Scientist: How does a small helical binder hold on to a surface that mixes tryptophans and other greasy side chains with positively charged arginines and lysines? That is the problem at this site on a DinB family protein.

The target sequence is: MTDTEPAAPTDPTAPTDSTASPASATKEAIRAELEATRAQYRELLNSLSDEDWKQKSGNPSWNVRQLMWHMAWANGYTLNGVDSCRKGKGSNPPNWISDFGNTWITRIGARGATKQSVAEKYEGSHAKALAALETVQDDEWQKGARVFNQDITVESTFRSIPEHFKEHESDIKKGLGRA

The starting minibinder is: MKFEKLKELILNYDPETDDELDKEFKKIDDIEELDEVLEDIKDNMEDPEKAAKALTVIFDKYFEKYFDE

The two are predicted to dock like this:
């Protein structure tokens, strides 16, 4: 784990450009992150052979096919996080129940999934995430709730999408012997 | 045999049957029974996405039971 951070920000020497506020810059940054993740998902998907599709991953719960389906499915759930944050309240079941549900929904839902079907599923959930992003008002980014026994905000809900992708991309690469 | 109605509701999921789905799910006594139901349907489904949607509804309602407002 790296704990090094860049030294200091550059001070502005001219009048601040008012075309982008910090809140507007946040939405633009998140939109760019979601689009980059979409491209990375597609790049990963296109890199998988038919043999890779069936391989065990570095994740003890799921193989490559199941992980690809899972990532596409899970993006739809981030929309529930936004609603919880707006209400200030969410569901907090025992973690073992959530883990059990997550595992089995994925095992069953991913059965028979193809590269084409998960590509379509990801496009759909990506479109829903973007639509939700466009509804966020400037004063909402730090609204938070406790959901699945974790404190989240509107902002962190969207940023969890690239984080979740990176985590499972790593699982897939490990299972396939890719550095 | 056991839980045949629940399996049928999952495999033929329709939002119009959500209340019936919930009632049948509540007959599960422990996690081992649920695990058996899920194993039974894993190999017998035409529409895995439909079954996954049904399971999502079940788990959301089960979680509501723990966090009643």
């Amino acid at each position: 784990m790296t704990d090094t951070e860049p030294a200091a920000p550059t001070d502005p020497t001219a009048p601040t450009d008012s075309t982008a506020s910090p809140a507007s810059a946040t939405k633009e940054a998140i939109r760019a992150e979601l689009e980059a993740t979409r491209a990375q998902y597609r790049e990963l998907l296109n890199s998988l052979s038919d043999e890779d599709w069936k391989q065990k991953s570095g994740n003890p719960s799921w193989n490559v096919r199941q992980l690809m389906w899972h990532m596409a499915w899970a993006n739809g759930y981030t929309l529930n996080g936004v609603d919880s944050c707006r209400k200030g309240k969410g569901s907090n079941p025992p973690n073992w129940i959530s883990d059990f549900g997550n595992t089995w929904i994925t095992r069953i839902g991913a059965r028979g999934a193809t590269k084409q079907s998960v590509a379509e599923k990801y496009e759909g959930s990506h479109a829903k995430a973007l639509a939700a992003l466009e509804t966020v008002q400037d004063d909402e980014w730090q609204k938070g709730a406790r959901v699945f026994n974790q404190d989240i905000t509107v902002e962190s809900t969207f940023r969890s999408i690239p984080e979740h992708f990176k985590e499972h991309e790593s699982d897939i690469k490990k299972g396939l012997g890719r550095a | 045999m056991k839980f045949e109605k629940l399996k049928e509701l999952i495999l033929n999921y329709d939002p119009e049957t959500d209340d019936e789905l919930d009632k049948e799910f509540k007959k599960i006594d422990d996690i081992e029974e649920l695990d058996e139901v899920l194993e039974d349907i894993k190999d017998n489904m035409e529409d895995p996405e439909k079954a996954a949607k049904a399971l999502t509804v079940i788990f959301d309602k089960y979680f509501e039971k723990y966090f009643d407002e």

Colleague: It has to cover the nonpolar patches while giving nearby charges a partner or access to water. All structures and binding effects here are inferred by computation, not observed. The binder mainly uses its third and fourth helices, which lie against a target helix bearing F100, W104 and I108, and reach the neighbouring aromatic residues and loops.

Scientist: What does K42E, in the binder's third helix, do to the starting design?

Colleague: It is predicted to bind far better. K42 offers only a backbone hydrogen bond to target R111. E42 keeps that, rests against target R107 and R111, and forms salt bridges with both. Replacing a positive charge with a negative one beside these arginines probably turns repulsion into attraction. Elsewhere, binder T56 gains a hydrogen bond to target W73. This mutant becomes the current lead.

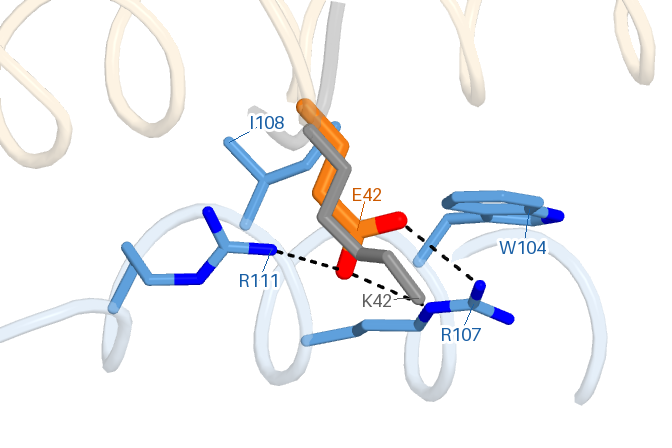
Binder edit K42E beside target W104, R107, I108 and R111, with the old side chain gray, the new one orange and target residues blue. In every panel, a dashed line is a polar contact in that particular model; the text counts only contacts that most of the models share.

Scientist: How about E42N together with E64G, in the fourth helix?

Colleague: Computed binding goes down sharply, and the mutant has no reliable placement on the target. Neutral asparagine cannot replace the salt bridges of E42. Binder E64 only grazes target S91, but glycine could weaken its helix. Either edit may be responsible, and neither is kept.

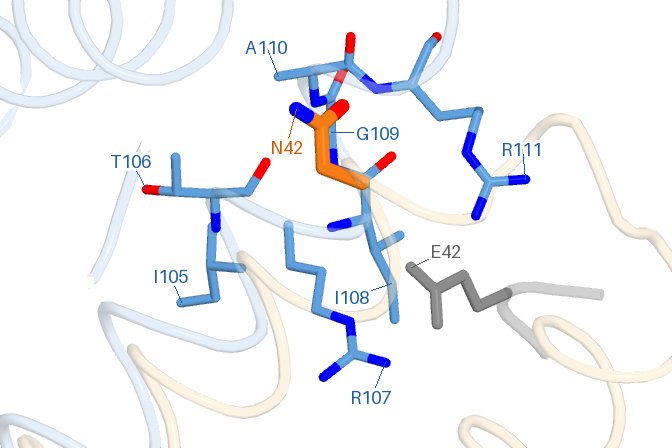
E42N overlaid on the earlier pose, near target R107, I108 and R111.

Scientist: What about F63W, also in the fourth helix?

Colleague: Predicted binding is about the same, so the current lead stays. F63 lies against target P93, I97, S98 and F148, with a backbone hydrogen bond to S91. Tryptophan keeps the packing but not that bond. The larger ring seems to fit without adding anything useful.

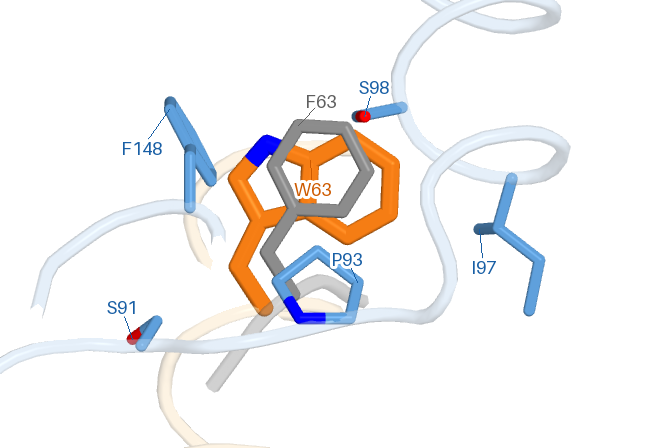
F63W among target S91, P93, I97, S98 and F148.

Scientist: And M45K, in the loop between those two helices?

Colleague: That is expected to hurt badly, so methionine stays. M45 nestles against target I108 and R111, whereas the lysine mutant cannot be placed with confidence. Lysine is similarly long and flexible, but it would bring a positive charge up to an arginine and a greasy side chain, a likely poor match for both.

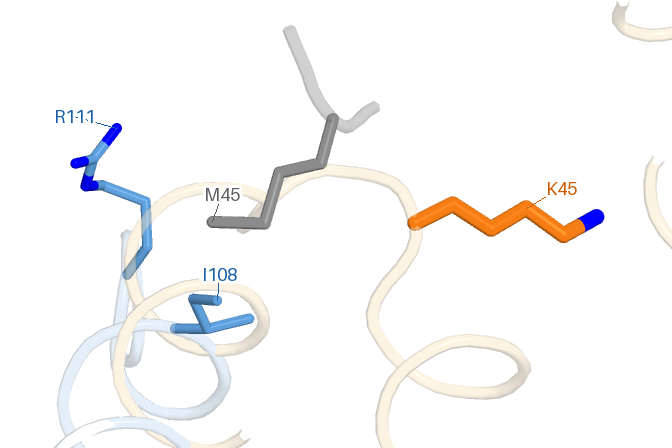
M45K overlaid on the earlier pose, beside target I108 and R111.

Scientist: Suppose the fourth helix takes both A52L and F59D?

Colleague: The mutant is predicted to bind worse and is set aside. Binder A52 touches target W69, and leucine reaches G109 as well. F59 covers target F100, G101 and I105, while aspartate retains only I105. Crowding at 52 or a charge on that nonpolar patch could each be costly, but this pair cannot separate them.

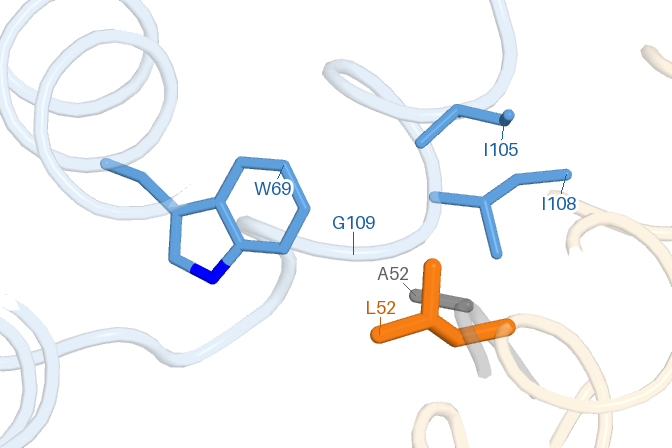
A52L near target W69, I105, I108 and G109.

Scientist: What happens with F63A?

Colleague: Computed binding holds roughly steady, and the current lead is unchanged. Alanine gives up the ring's packing against target P93, I97, S98 and F148, and just brushes S91 and P93. Binder E69 picks up a backbone hydrogen bond to target K89. Despite its broad contact, the ring appears dispensable.

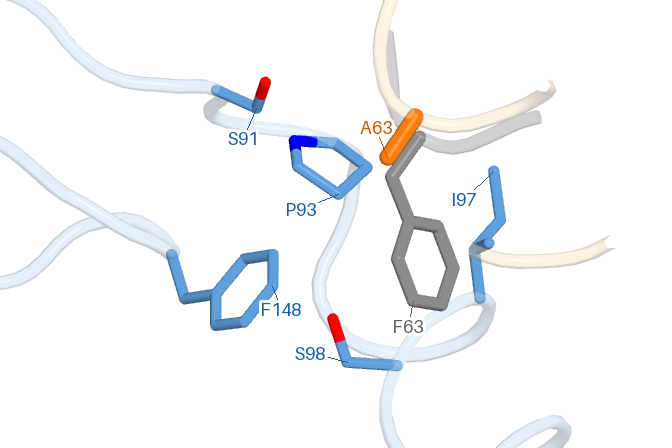
F63A with target S91, P93, I97, S98 and F148.

Scientist: And A52L by itself?

Colleague: It is expected to hurt, so alanine stays. Leucine again touches target W69 and G109, while binder E42 loses its packing against target R107 and its salt bridge to R111. The extra bulk may nudge the binder out of position. This edit suffices for a loss, so the separate cost of F59D remains unknown.

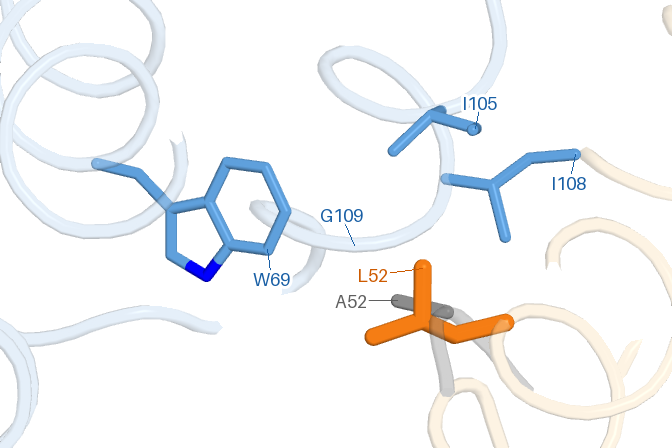
A52L alone, near target W69, I105, I108 and G109.

Scientist: What comes of E39Q, in the third helix, combined with F63G?

Colleague: The pair is expected to make little difference and is not adopted. Glutamine leans on target W104 just as glutamate does, suggesting that this contact needs no charge. Glycine at 63 only skims target S91 and P93, while binder F67 gains contact with target I97, perhaps making up for some of the missing ring.

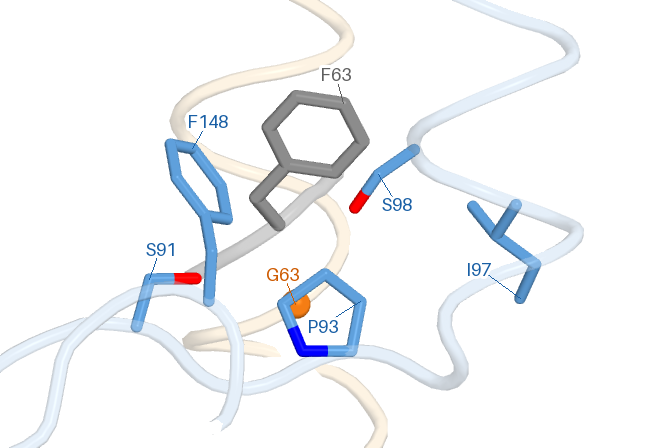
F63G beside target S91, P93, I97, S98 and F148.

Scientist: How does E49W, early in the fourth helix, fare?

Colleague: It is predicted to bind much worse and is dropped. E49 sits against target W69 and K121, hydrogen bonding to the first and forming a salt bridge with the second. Tryptophan can neither accept that hydrogen bond nor balance the charge, and it is much bulkier. That may be why no dependable binding pose emerges.

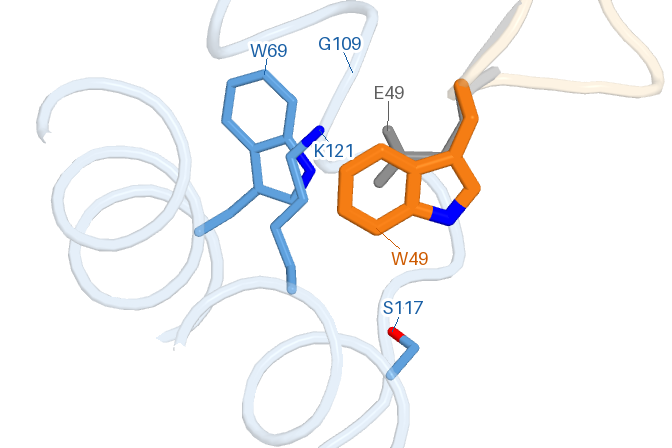
E49W near target W69, G109, S117 and K121.

Scientist: What about T56S, further along that helix?

Colleague: Predicted binding is essentially unchanged, and threonine stays. T56 hydrogen bonds to target W73 and touches Y77. Serine, a methyl group smaller, makes only glancing contact with those residues and I105. The threonine's interactions seem to contribute little.

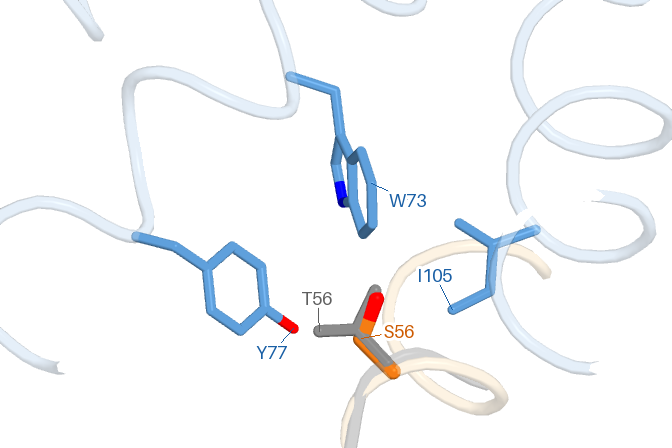
T56S beside target W73, Y77 and I105.

Scientist: And E64Y?

Colleague: Computed binding goes down, so the current lead stands. Both side chains hardly reach target S91, so the local contacts do not explain the loss. Elsewhere, binder F59 parts from target F100, and binder Y66 loses its backbone hydrogen bond with target N92, which may reflect a shift in the fit.

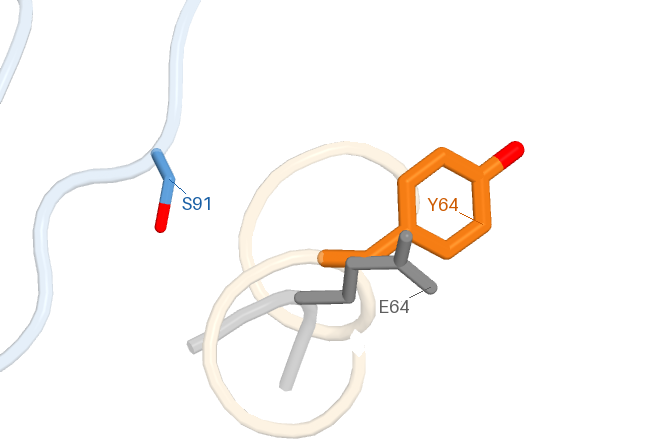
E64Y near target S91.

Scientist: What does L55E do, in the middle of the fourth helix?

Colleague: It is expected to hurt severely and is not kept. L55 makes a nonpolar contact with target I108, and with glutamate there the predicted pose becomes unreliable. A carboxylate would probably have to shed water without finding a partner. Negative charge suits this target in some places, but apparently not against this isoleucine.

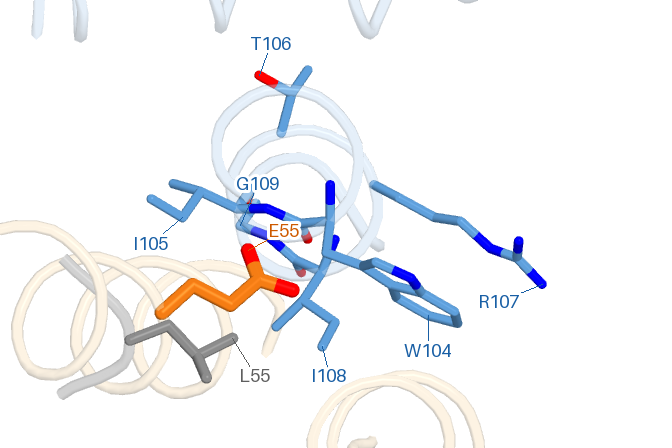
L55E overlaid on the earlier pose, near target W104, I105 and I108.

Scientist: What if the third helix takes E32M and E42M?

Colleague: Computed binding goes down steeply, and both edits are discarded. Binder E32 touches target W96, whereas M32 finds no lasting contact. M42 merely brushes target W104 and R111, with the salt bridges and backbone hydrogen bond gone. I suspect position 42, since other mutants lose the W96 contact at no apparent cost, but the edits are not separated.

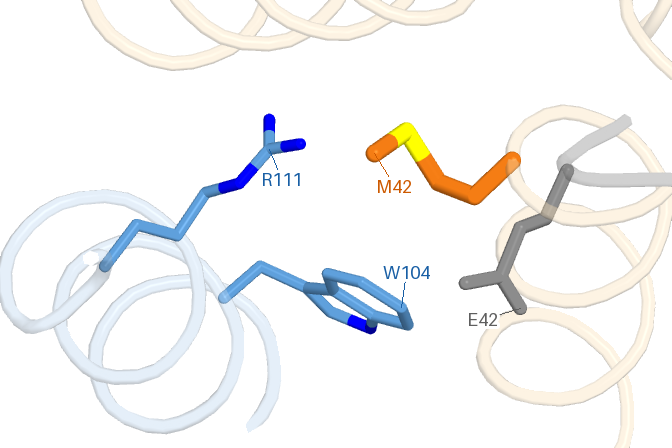
E42M beside target W104 and R111, with the earlier binder overlaid on the new pose.

Scientist: How about D35T in the third helix, with F67Y in the binder's tail?

Colleague: This mutant is predicted to bind better and becomes the current lead. D35 rests on target F100, while threonine only lightly touches F100 and W104. Tyrosine keeps the phenylalanine's contacts with target K89 and G90 and adds S91. Binder I41 also meets target I108, although E42 loses its salt bridge to R111. Removing a charge beside aromatic rings could help, as could the wider loop contact, but neither edit can take the credit alone.

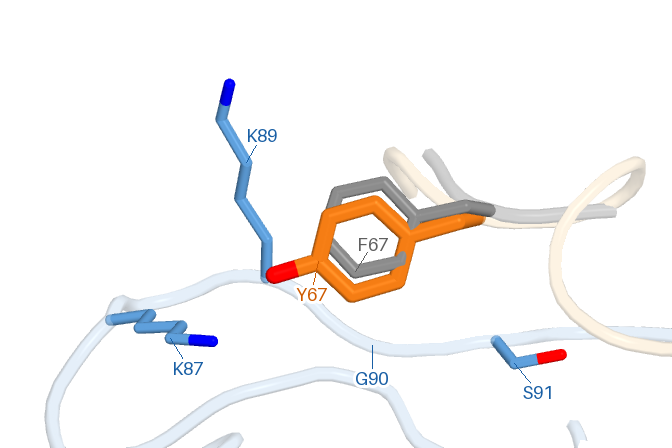
F67Y along target K87, K89, G90 and S91.

Scientist: From there, what does E39K do?

Colleague: Computed binding barely moves, so glutamate stays. Lysine lies against target W104 as glutamate does. With glutamine also tolerated in the earlier pair, the contact probably comes from the carbon stretch of the side chain, whatever the charge at its tip.

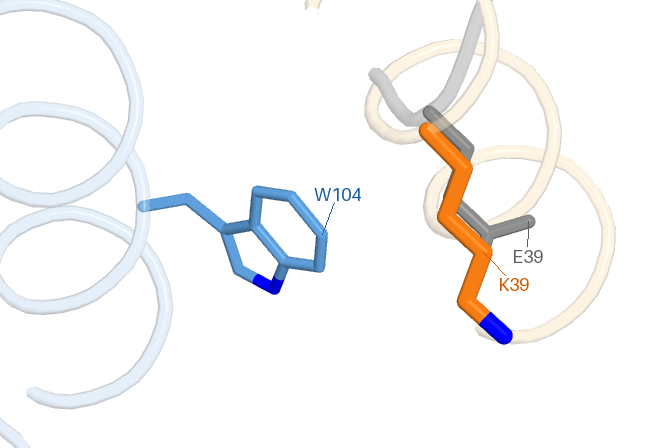
E39K against target W104.

Scientist: And I31F, near the start of the third helix?

Colleague: It is predicted to bind about as well, and isoleucine is retained. I31 contacts target W96 and F100, and phenylalanine adds I97. Meanwhile binder L38 loses touch with target I108, which may offset the gain. Either hydrophobic side chain seems to serve.

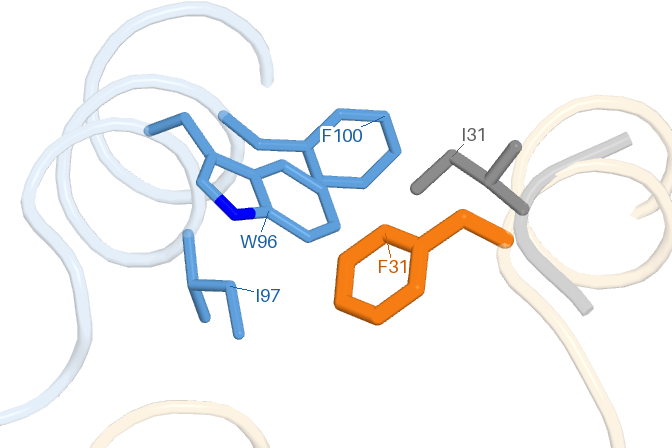
I31F among target W96, I97 and F100.

Scientist: What about Y67L?

Colleague: It is expected neither to help nor to hurt appreciably, so tyrosine stays. Leucine keeps contact with target K89 and G90 but loses S91. Binder E42 regains its salt bridge to target R111, and binder D68 hydrogen bonds to target N92. An aromatic ring at 67 appears unnecessary.

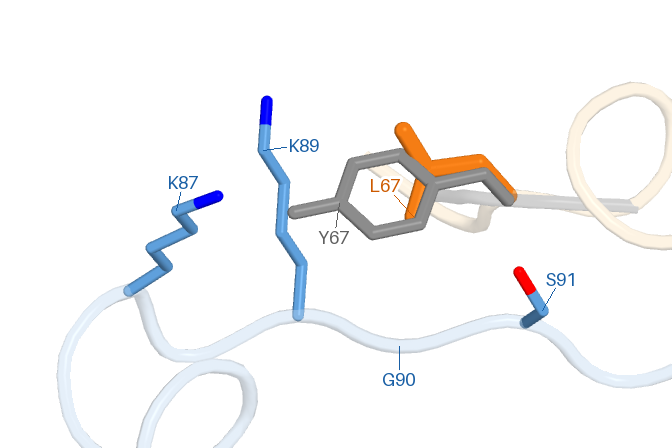
Y67L along target K87, K89, G90 and S91.

Scientist: Which design comes out best overall?

Colleague: The one carrying K42E, D35T and F67Y. It has a confidently modelled interface and is predicted to bind far better than the starting design.

Its sequence is: MKFEKLKELILNYDPETDDELDKEFKKIDDIEELTEVLEDIEDNMEDPEKAAKALTVIFDKYFEKYYDE

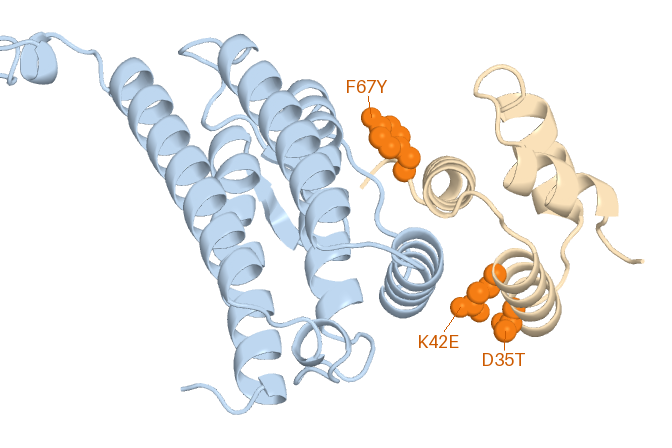
The final complex, with the target pale blue, the binder pale orange and side chains that differ from the start as orange spheres.

Scientist: So what does this target want from a binder?

Colleague: The predictions favor nonpolar contact flanked by well-placed acids. Binder E42 faces target R107 and R111, with the R107 salt bridge persisting in the best design, and binder E49 pairs with target W69 and K121. Binder M45 and L55 supply uncharged, greasy contact with target I108, and position 52 does better as small alanine than as leucine. Binder I31, L34, L38 and F59 cover the patch around target F100, though their individual importance is unsettled. T35 and Y67 are favored as a pair, while binder positions 31, 39, 56, 63 and 67 tolerate the alternatives tried.

In the binder, the predictions argue against lysine at 42 or 45, glutamate at 55, tryptophan in place of the acid at 49, extra bulk at 52 and tyrosine at 64. Matching each side chain's charge and size to its neighbours on the target appears to matter more than simply adding contact.